The starting design, a 71-residue minibinder, sat with its first and third helices against a type II toxin-antitoxin system RelE/ParE family toxin from Mucilaginibacter sp.

Starting design: MSKKEDVKNAIKFMEKRIKKAKKKGINTDELEKKLEEAKEIVKNGKDEEEIYESVSDNAIKFLAELLEVLN

Target: MAGRVILSAKAYADIDRIVEFNNNRNKSDIYSKKFIKSLYQQLKILENHKTVGIKIVEENIYVFIWDQYYIFYNLTGHDNVEISSIYHQKENVSR

In silico complex, binder last:
Amino acid sequence: MAGRVILSAKAYADIDRIVEFNNNRNKSDIYSKKFIKSLYQQLKILENHKTVGIKIVEENIYVFIWDQYYIFYNLTGHDNVEISSIYHQKENVSR
Amino acid sequence: MSKKEDVKNAIKFMEKRIKKAKKKGINTDELEKKLEEAKEIVKNGKDEEEIYESVSDNAIKFLAELLEVLN
């Protein structure tokens, strides 16, 4: 049985932050809709291709990059992909 | 982060997105159904791992519904 994509507490906060940033900067939903749509597509890719990201051996974490965004994720029990954080390319990675 | 914190943040995320959508006059009926489904999972779930995973699945479906109502 294939595992799932799991969103962490930080991942929810990161999605919300990026949605708000796009809405506020552009005074419209256009860019946040594009972000959510593309994010959803990437989550489906990760669900089906769990090792497509670049593994950072020292931290035991994967990085998946698309467009202007990074997804940091781990592989956990039951073949789950746990999304730990999501950042825009120009953000500081540590929070 | 604990699995309980993950579940709490999922629900808070959905609540916030619904609130923002309502302020824009968007029909949030389907989004609210997903939120209520998440709360039901928490209330009726018997295993912390199952609750955590099921709430996350529900939140991803919430994202799909959000796409349908934006614009």
């Amino acid at each position: 049985m294939a595992g799932r994509v799991i969103l962490s507490a930080k991942a929810y906060a990161d999605i919300d932050r990026i949605v708000e940033f796009n809405n506020n900067r552009n005074k419209s939903d256009i860019y946040s809709k594009k972000f959510i749509k593309s994010l959803y597509q990437q989550l489906k890719i990760l669900e089906n291709h769990k090792t497509v990201g670049i593994k950072i051996v020292e931290e035991n974490i994967y990085v998946f990059i698309w467009d202007q965004y990074y997804i940091f994720y781990n592989l956990t029990g039951h073949d789950n992909v746990e999304i730990s954080s999501i950042y825009h390319q120009k953000e500081n990675v540590s929070r | 982060m604990s699995k309980k914190e993950d579940v709490k943040n999922a629900i808070k995320f959905m609540e916030k997105r619904i609130k923002k959508a309502k302020k824009k006059g968007i029909n949030t009926d389907e989004l609210e159904k997903k939120l209520e489904e998440a709360k039901e999972i928490v209330k009726n779930g018997k295993d912390e791992e199952e609750i955590y995973e099921s709430v996350s699945d529900n939140a991803i479906k919430f994202l799909a519904e959000l796409l349908e109502v934006l614009n």

On binder helix 1, A10 and F13 lay against target Y12, while K16, R17 and K24 paired with acidic target residues. Helix 3 ran from the target strand around R4 and I6 to the helical surface around I36 and Y40. All structures and binding effects described here were computed, not measured.

R17->K was evaluated for its effect on binding, and the prediction was strongly unfavorable. The lysine kept the salt bridges to target D16 and E20, and binder K20 gained one to E20, but binder N9, K24 and D57 each lost a contact. Arginine's broader charged group may position helix 1 better, though the local contacts did not explain so large a drop. The starting design remained the parent.

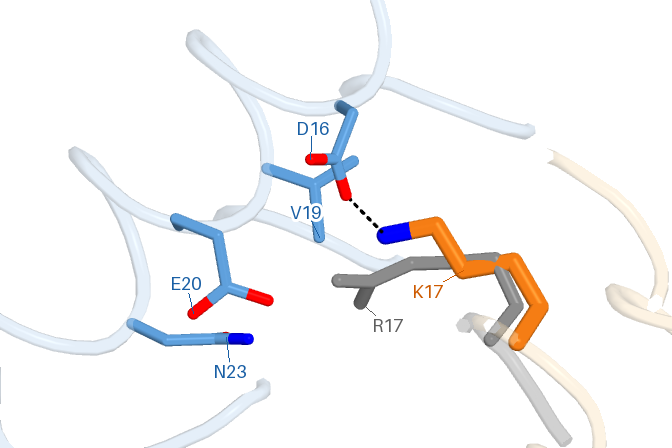
R17->K near target D16, V19 and E20, with the old side chain gray, the new one orange and target residues blue. Here and below, any dashes link polar atoms that lie close in one sampled model; some don't hold up in repeat predictions, and the text doesn't count them.

M1->S produced tighter predicted binding. The N-terminal methionine had rested on target A9, whereas serine only grazed S8 and A9. Binder K20 gained a salt bridge to target E20, and binder N9 lost its hydrogen bond to the target A9 backbone. A small polar residue may suit this edge of the interface. The variant became the parent.

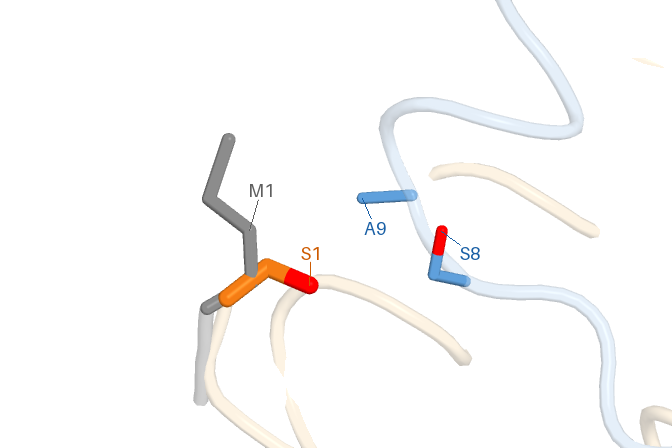
M1->S beside target S8 and A9.

In terms of modelled binding, E53->P was neither a gain nor a loss. Proline in helix 3 still touched target R4 but gave up the glutamate's contact with I6 and hydrogen bond to N80. Binder E50 formed a salt bridge to target R4, perhaps compensating. The edit was not kept.

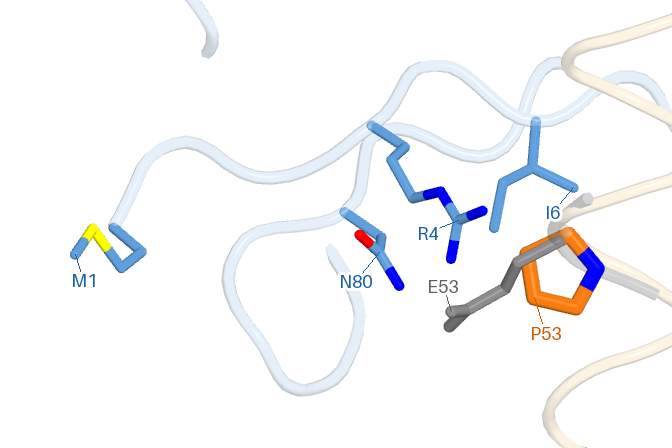
E53->P with target R4, I6 and N80.

With N9->V and A10->W together, predicted binding suffered badly. Both helix 1 residues had lain against target Y12, and the variant could not be placed reliably on the target. Tryptophan probably needs far more room than alanine left there, although valine also cannot make asparagine's side-chain hydrogen bonds. Both edits were dropped.

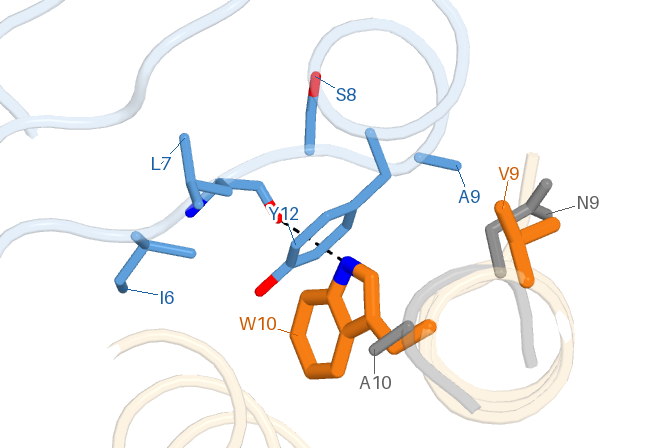
N9->V and A10->W near target S8, A9 and Y12.

For Y52->H with L67->V, the predicted outcome was a gain of affinity. Both lay in helix 3: histidine stayed against target I6 without the tyrosine's hydrogen bond to E82, and valine kept the leucine's contacts with target K33, I36 and K37. Binder N9 regained its hydrogen bond to the target A9 backbone. Smaller side chains may let the helix settle better, but neither edit could be credited alone. Both joined M1->S in the parent.

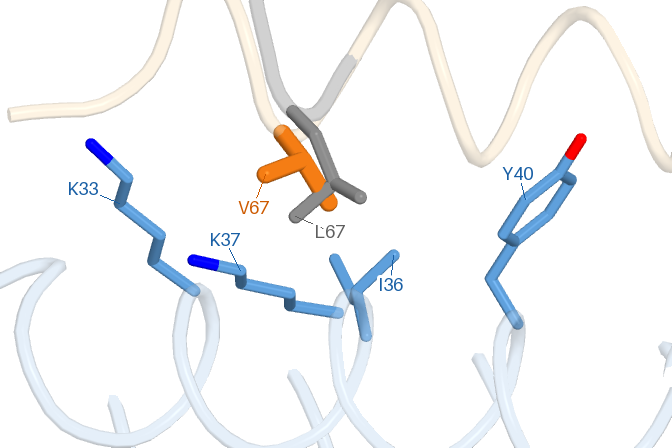
L67->V among target K33, I36, K37 and Y40.

According to the prediction, E5->F with L63->F made the binder worse at holding the target. Binder position 5 largely withdrew from target A9. At position 63, where leucine had touched target I36, the ring also reached I15, L39 and Y40, while binder R17 and E53 lost contacts. The added bulk may have unsettled the fit elsewhere. The parent was retained.

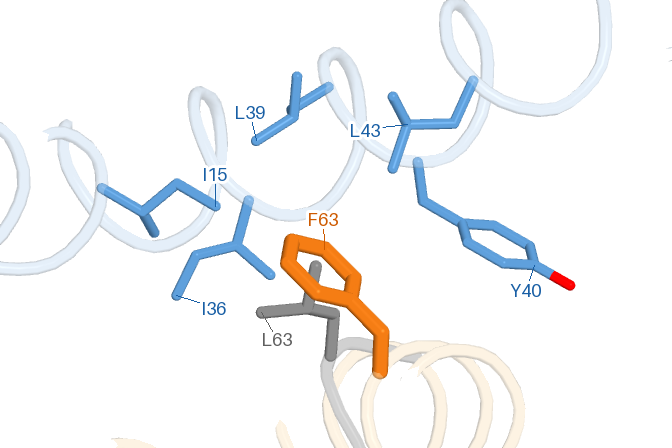
L63->F among target I15, I36, L39 and Y40.

L66->K and N71->K were assessed together, and the computed effect on binding was strongly unfavorable. Binder L66 had covered target I36, while the terminal N71 had hardly reached the target. No dependable pose emerged. Placing a charge against hydrophobic I36 was a plausible cause, though not an isolated one, and neither edit was kept.

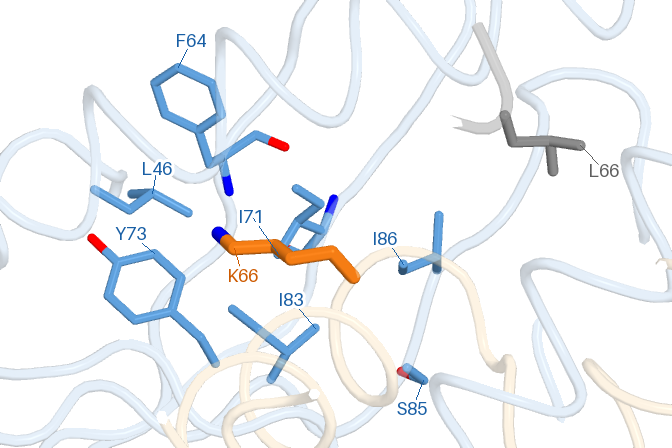
L66->K laid onto the parent's pose, with target residues including L46, F64, I71 and Y73.

F13->A with D57->E produced much weaker predicted binding. The helix 1 phenylalanine had spanned target Y12, I15 and D16, and alanine no longer reached I15. In helix 3, glutamate failed to keep the aspartate's salt bridge to target R4. The binder shifted, losing its hydrogen bonds to the target A9 backbone. The ring may help seat helix 1, but either edit could have contributed, and both were discarded.

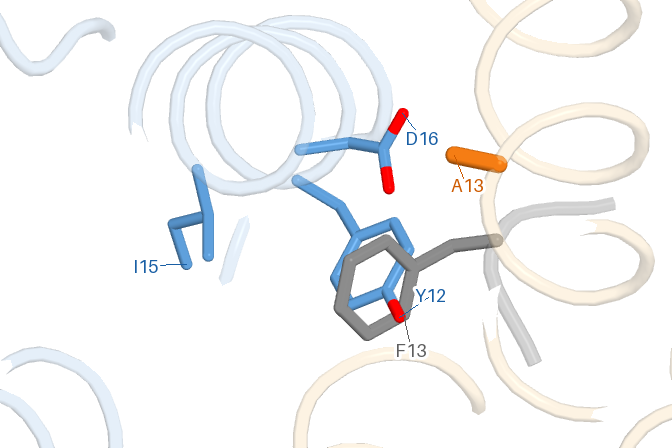
F13->A facing target Y12, I15 and D16.

In terms of predicted binding, D6->F with R17->H was a large step backward, so the parent stood. Binder D6 had hydrogen-bonded to the target A9 backbone, and binder R17 had bridged target D16 and E20. The variant's placement was too uncertain to read contacts from. Phenylalanine's side chain cannot make that hydrogen bond and histidine is short and mostly neutral, so both attachments may have weakened.

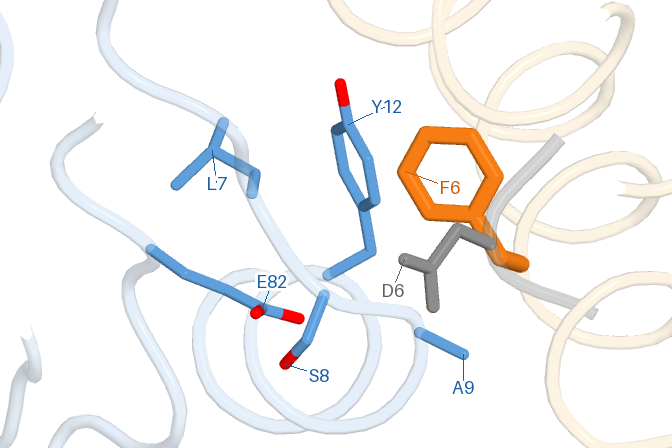
D6->F near target S8, A9 and E82.

With E53->K and L70->I, modelled binding was essentially unaffected. Lysine still touched target R4 but lost the salt bridge to it and the contacts with I6 and N80; binder E50 again paired with R4. In the binder's C-terminal loop, isoleucine preserved the contacts with target D29 and K33, including a backbone hydrogen bond that needs no particular side chain. Neither edit was carried forward.

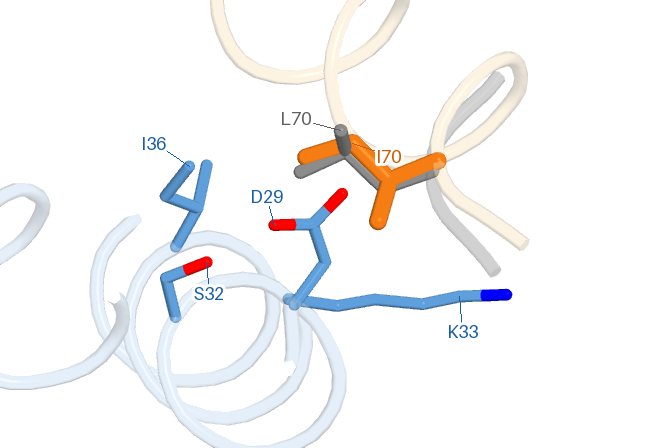
L70->I beside target D29, S32, K33 and I36.

For K16->R with A64->F, the prediction was little change in affinity. Arginine maintained the helix 1 salt bridge to target D16, and phenylalanine in helix 3 lay against target Y40 as alanine had. There seemed to be room for a ring at binder position 64, with no evident benefit. The parent was unchanged.

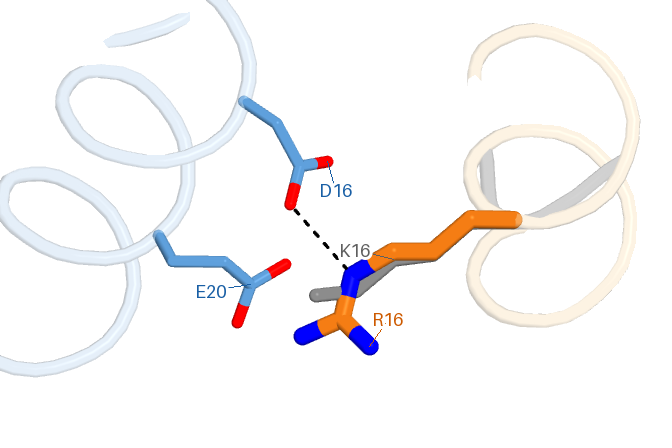
K16->R with target D16 and E20.

According to the prediction, E5->N with S56->N left the binder about as good at holding the target. Binder N5 only brushed target A9. In helix 3, N56 reproduced the serine's hydrogen bonds to the target backbone at V5 and L7, along with its contact with I6, suggesting that either polar group can serve this strand edge. The edits were not adopted.

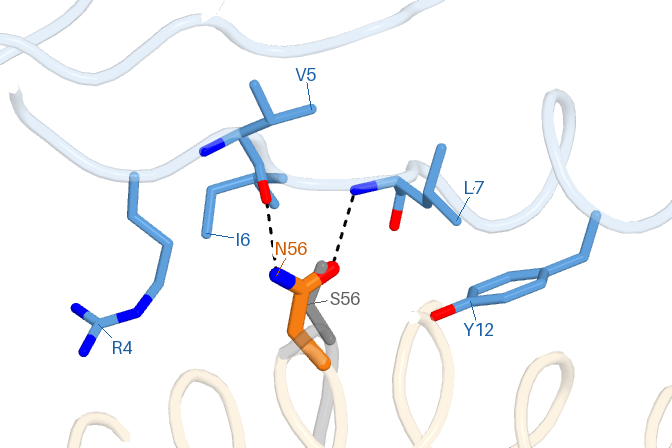
S56->N along target V5, I6 and L7.

V55->M and S56->V were evaluated together, and the predicted effect on binding was unfavorable. Binder position 55 scarcely met target Y12 before or after. V56 still touched target I6 but could not hydrogen-bond to the V5 and L7 backbone, and binder F13 came away from target Y12. Given the tolerance of asparagine, the missing polar group was the likelier cause. The parent was kept.

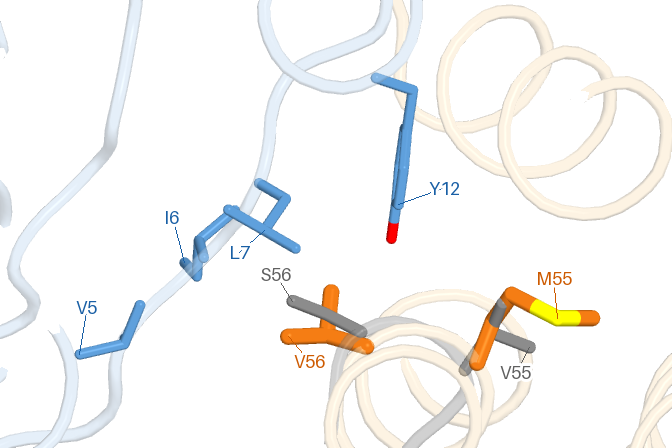
V55->M and S56->V near target V5, I6, L7 and Y12.

D57->S produced essentially unaltered binding in the model and was not retained. Serine gave up the salt bridge to target R4, so that pairing appeared dispensable. This pointed toward F13->A as the main problem in the earlier variant with D57->E, although a longer glutamate could have had its own cost.

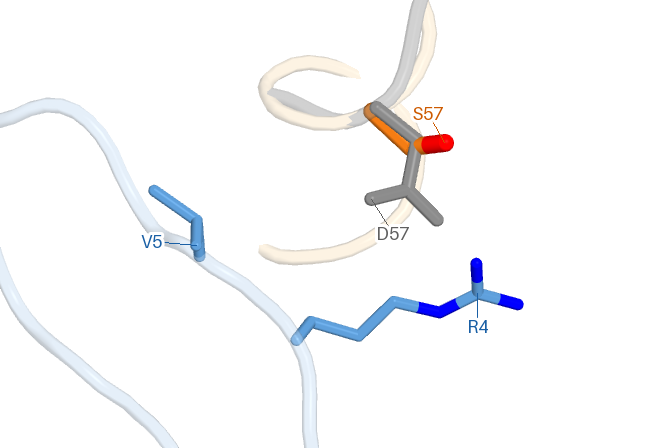
D57->S beside target R4 and V5.

In terms of computed binding, D6->H with D57->N was a step backward from the parent. Histidine kept the hydrogen bond to the target A9 backbone and replaced a like-charge approach to target E82 with a hydrogen bond. Asparagine lost the salt bridge to target R4, as serine had without penalty. Binder N9 and S56 lost hydrogen bonds to the target backbone at A9 and V5, respectively, which may have mattered more. Both edits were dropped.

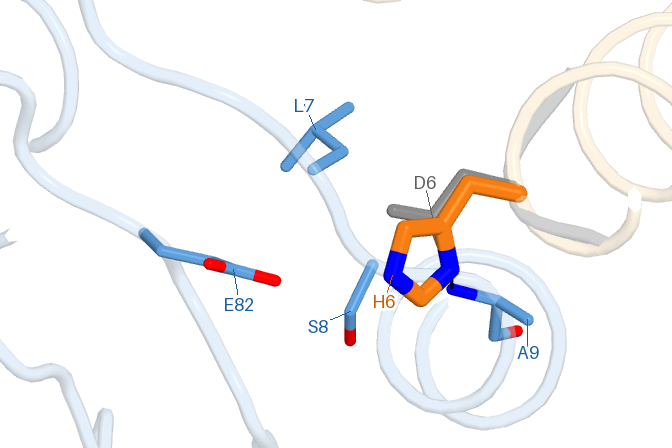
D6->H with target S8, A9 and E82.

With A10->V and K20->L, predicted binding suffered severely. In helix 1, A10 had sat against target Y12, while K20 had only skimmed target E20. No reliable pose was found, just as when A10->W was present. Even valine may be too large there, though neither substitution was tested alone. The parent was retained.

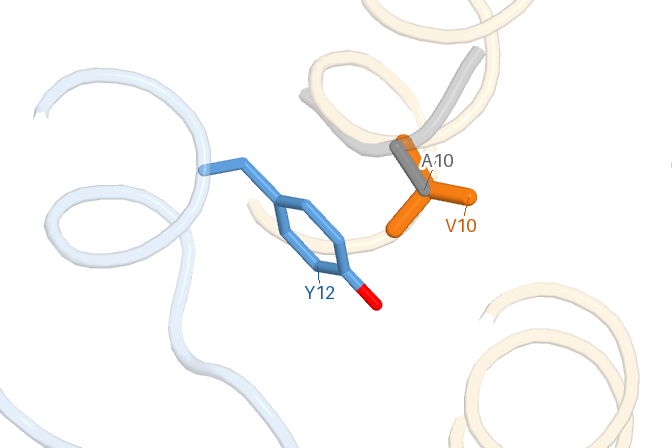
A10->V facing target Y12.

The best design carried M1->S, Y52->H and L67->V. It was predicted to bind far better than the starting design, with a confidently modelled interface.

Final design: SSKKEDVKNAIKFMEKRIKKAKKKGINTDELEKKLEEAKEIVKNGKDEEEIHESVSDNAIKFLAELVEVLN

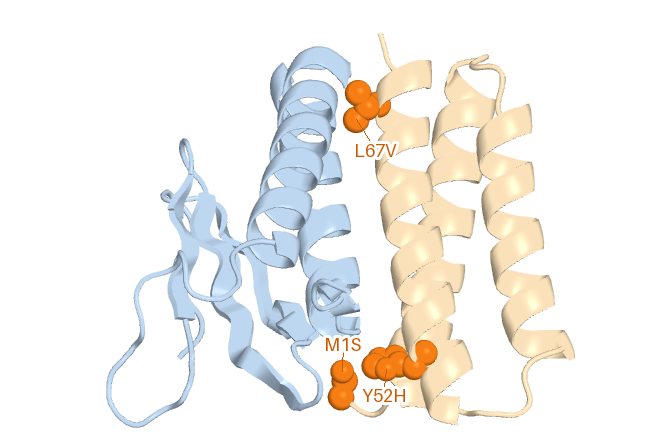
The final complex, with the target pale blue, the binder pale orange and side chains that differ from the start as orange spheres.

For this target, the predictions favored a close fit without added bulk. On binder helix 1, that meant a tiny residue at 10 and an aromatic at 13 against target Y12, arginine rather than lysine at 17 for target D16 and E20, and D6 and N9 reaching the target A9 backbone. On helix 3, they favored serine or asparagine at 56 for the target's strand backbone, and aliphatic residues at 60, 63, 66 and 67 over target I36 and Y40, though position 60 was never varied. Serine at binder position 1 helped, as did histidine at 52 together with valine at 67, while 16, 53, 57, 64 and 70 tolerated some substitution. The changes to avoid, mostly inferred from paired edits, were enlarging binder positions 6, 10 or 63, shrinking 13, replacing R17, removing the polar group at 56 and putting a charge at 66.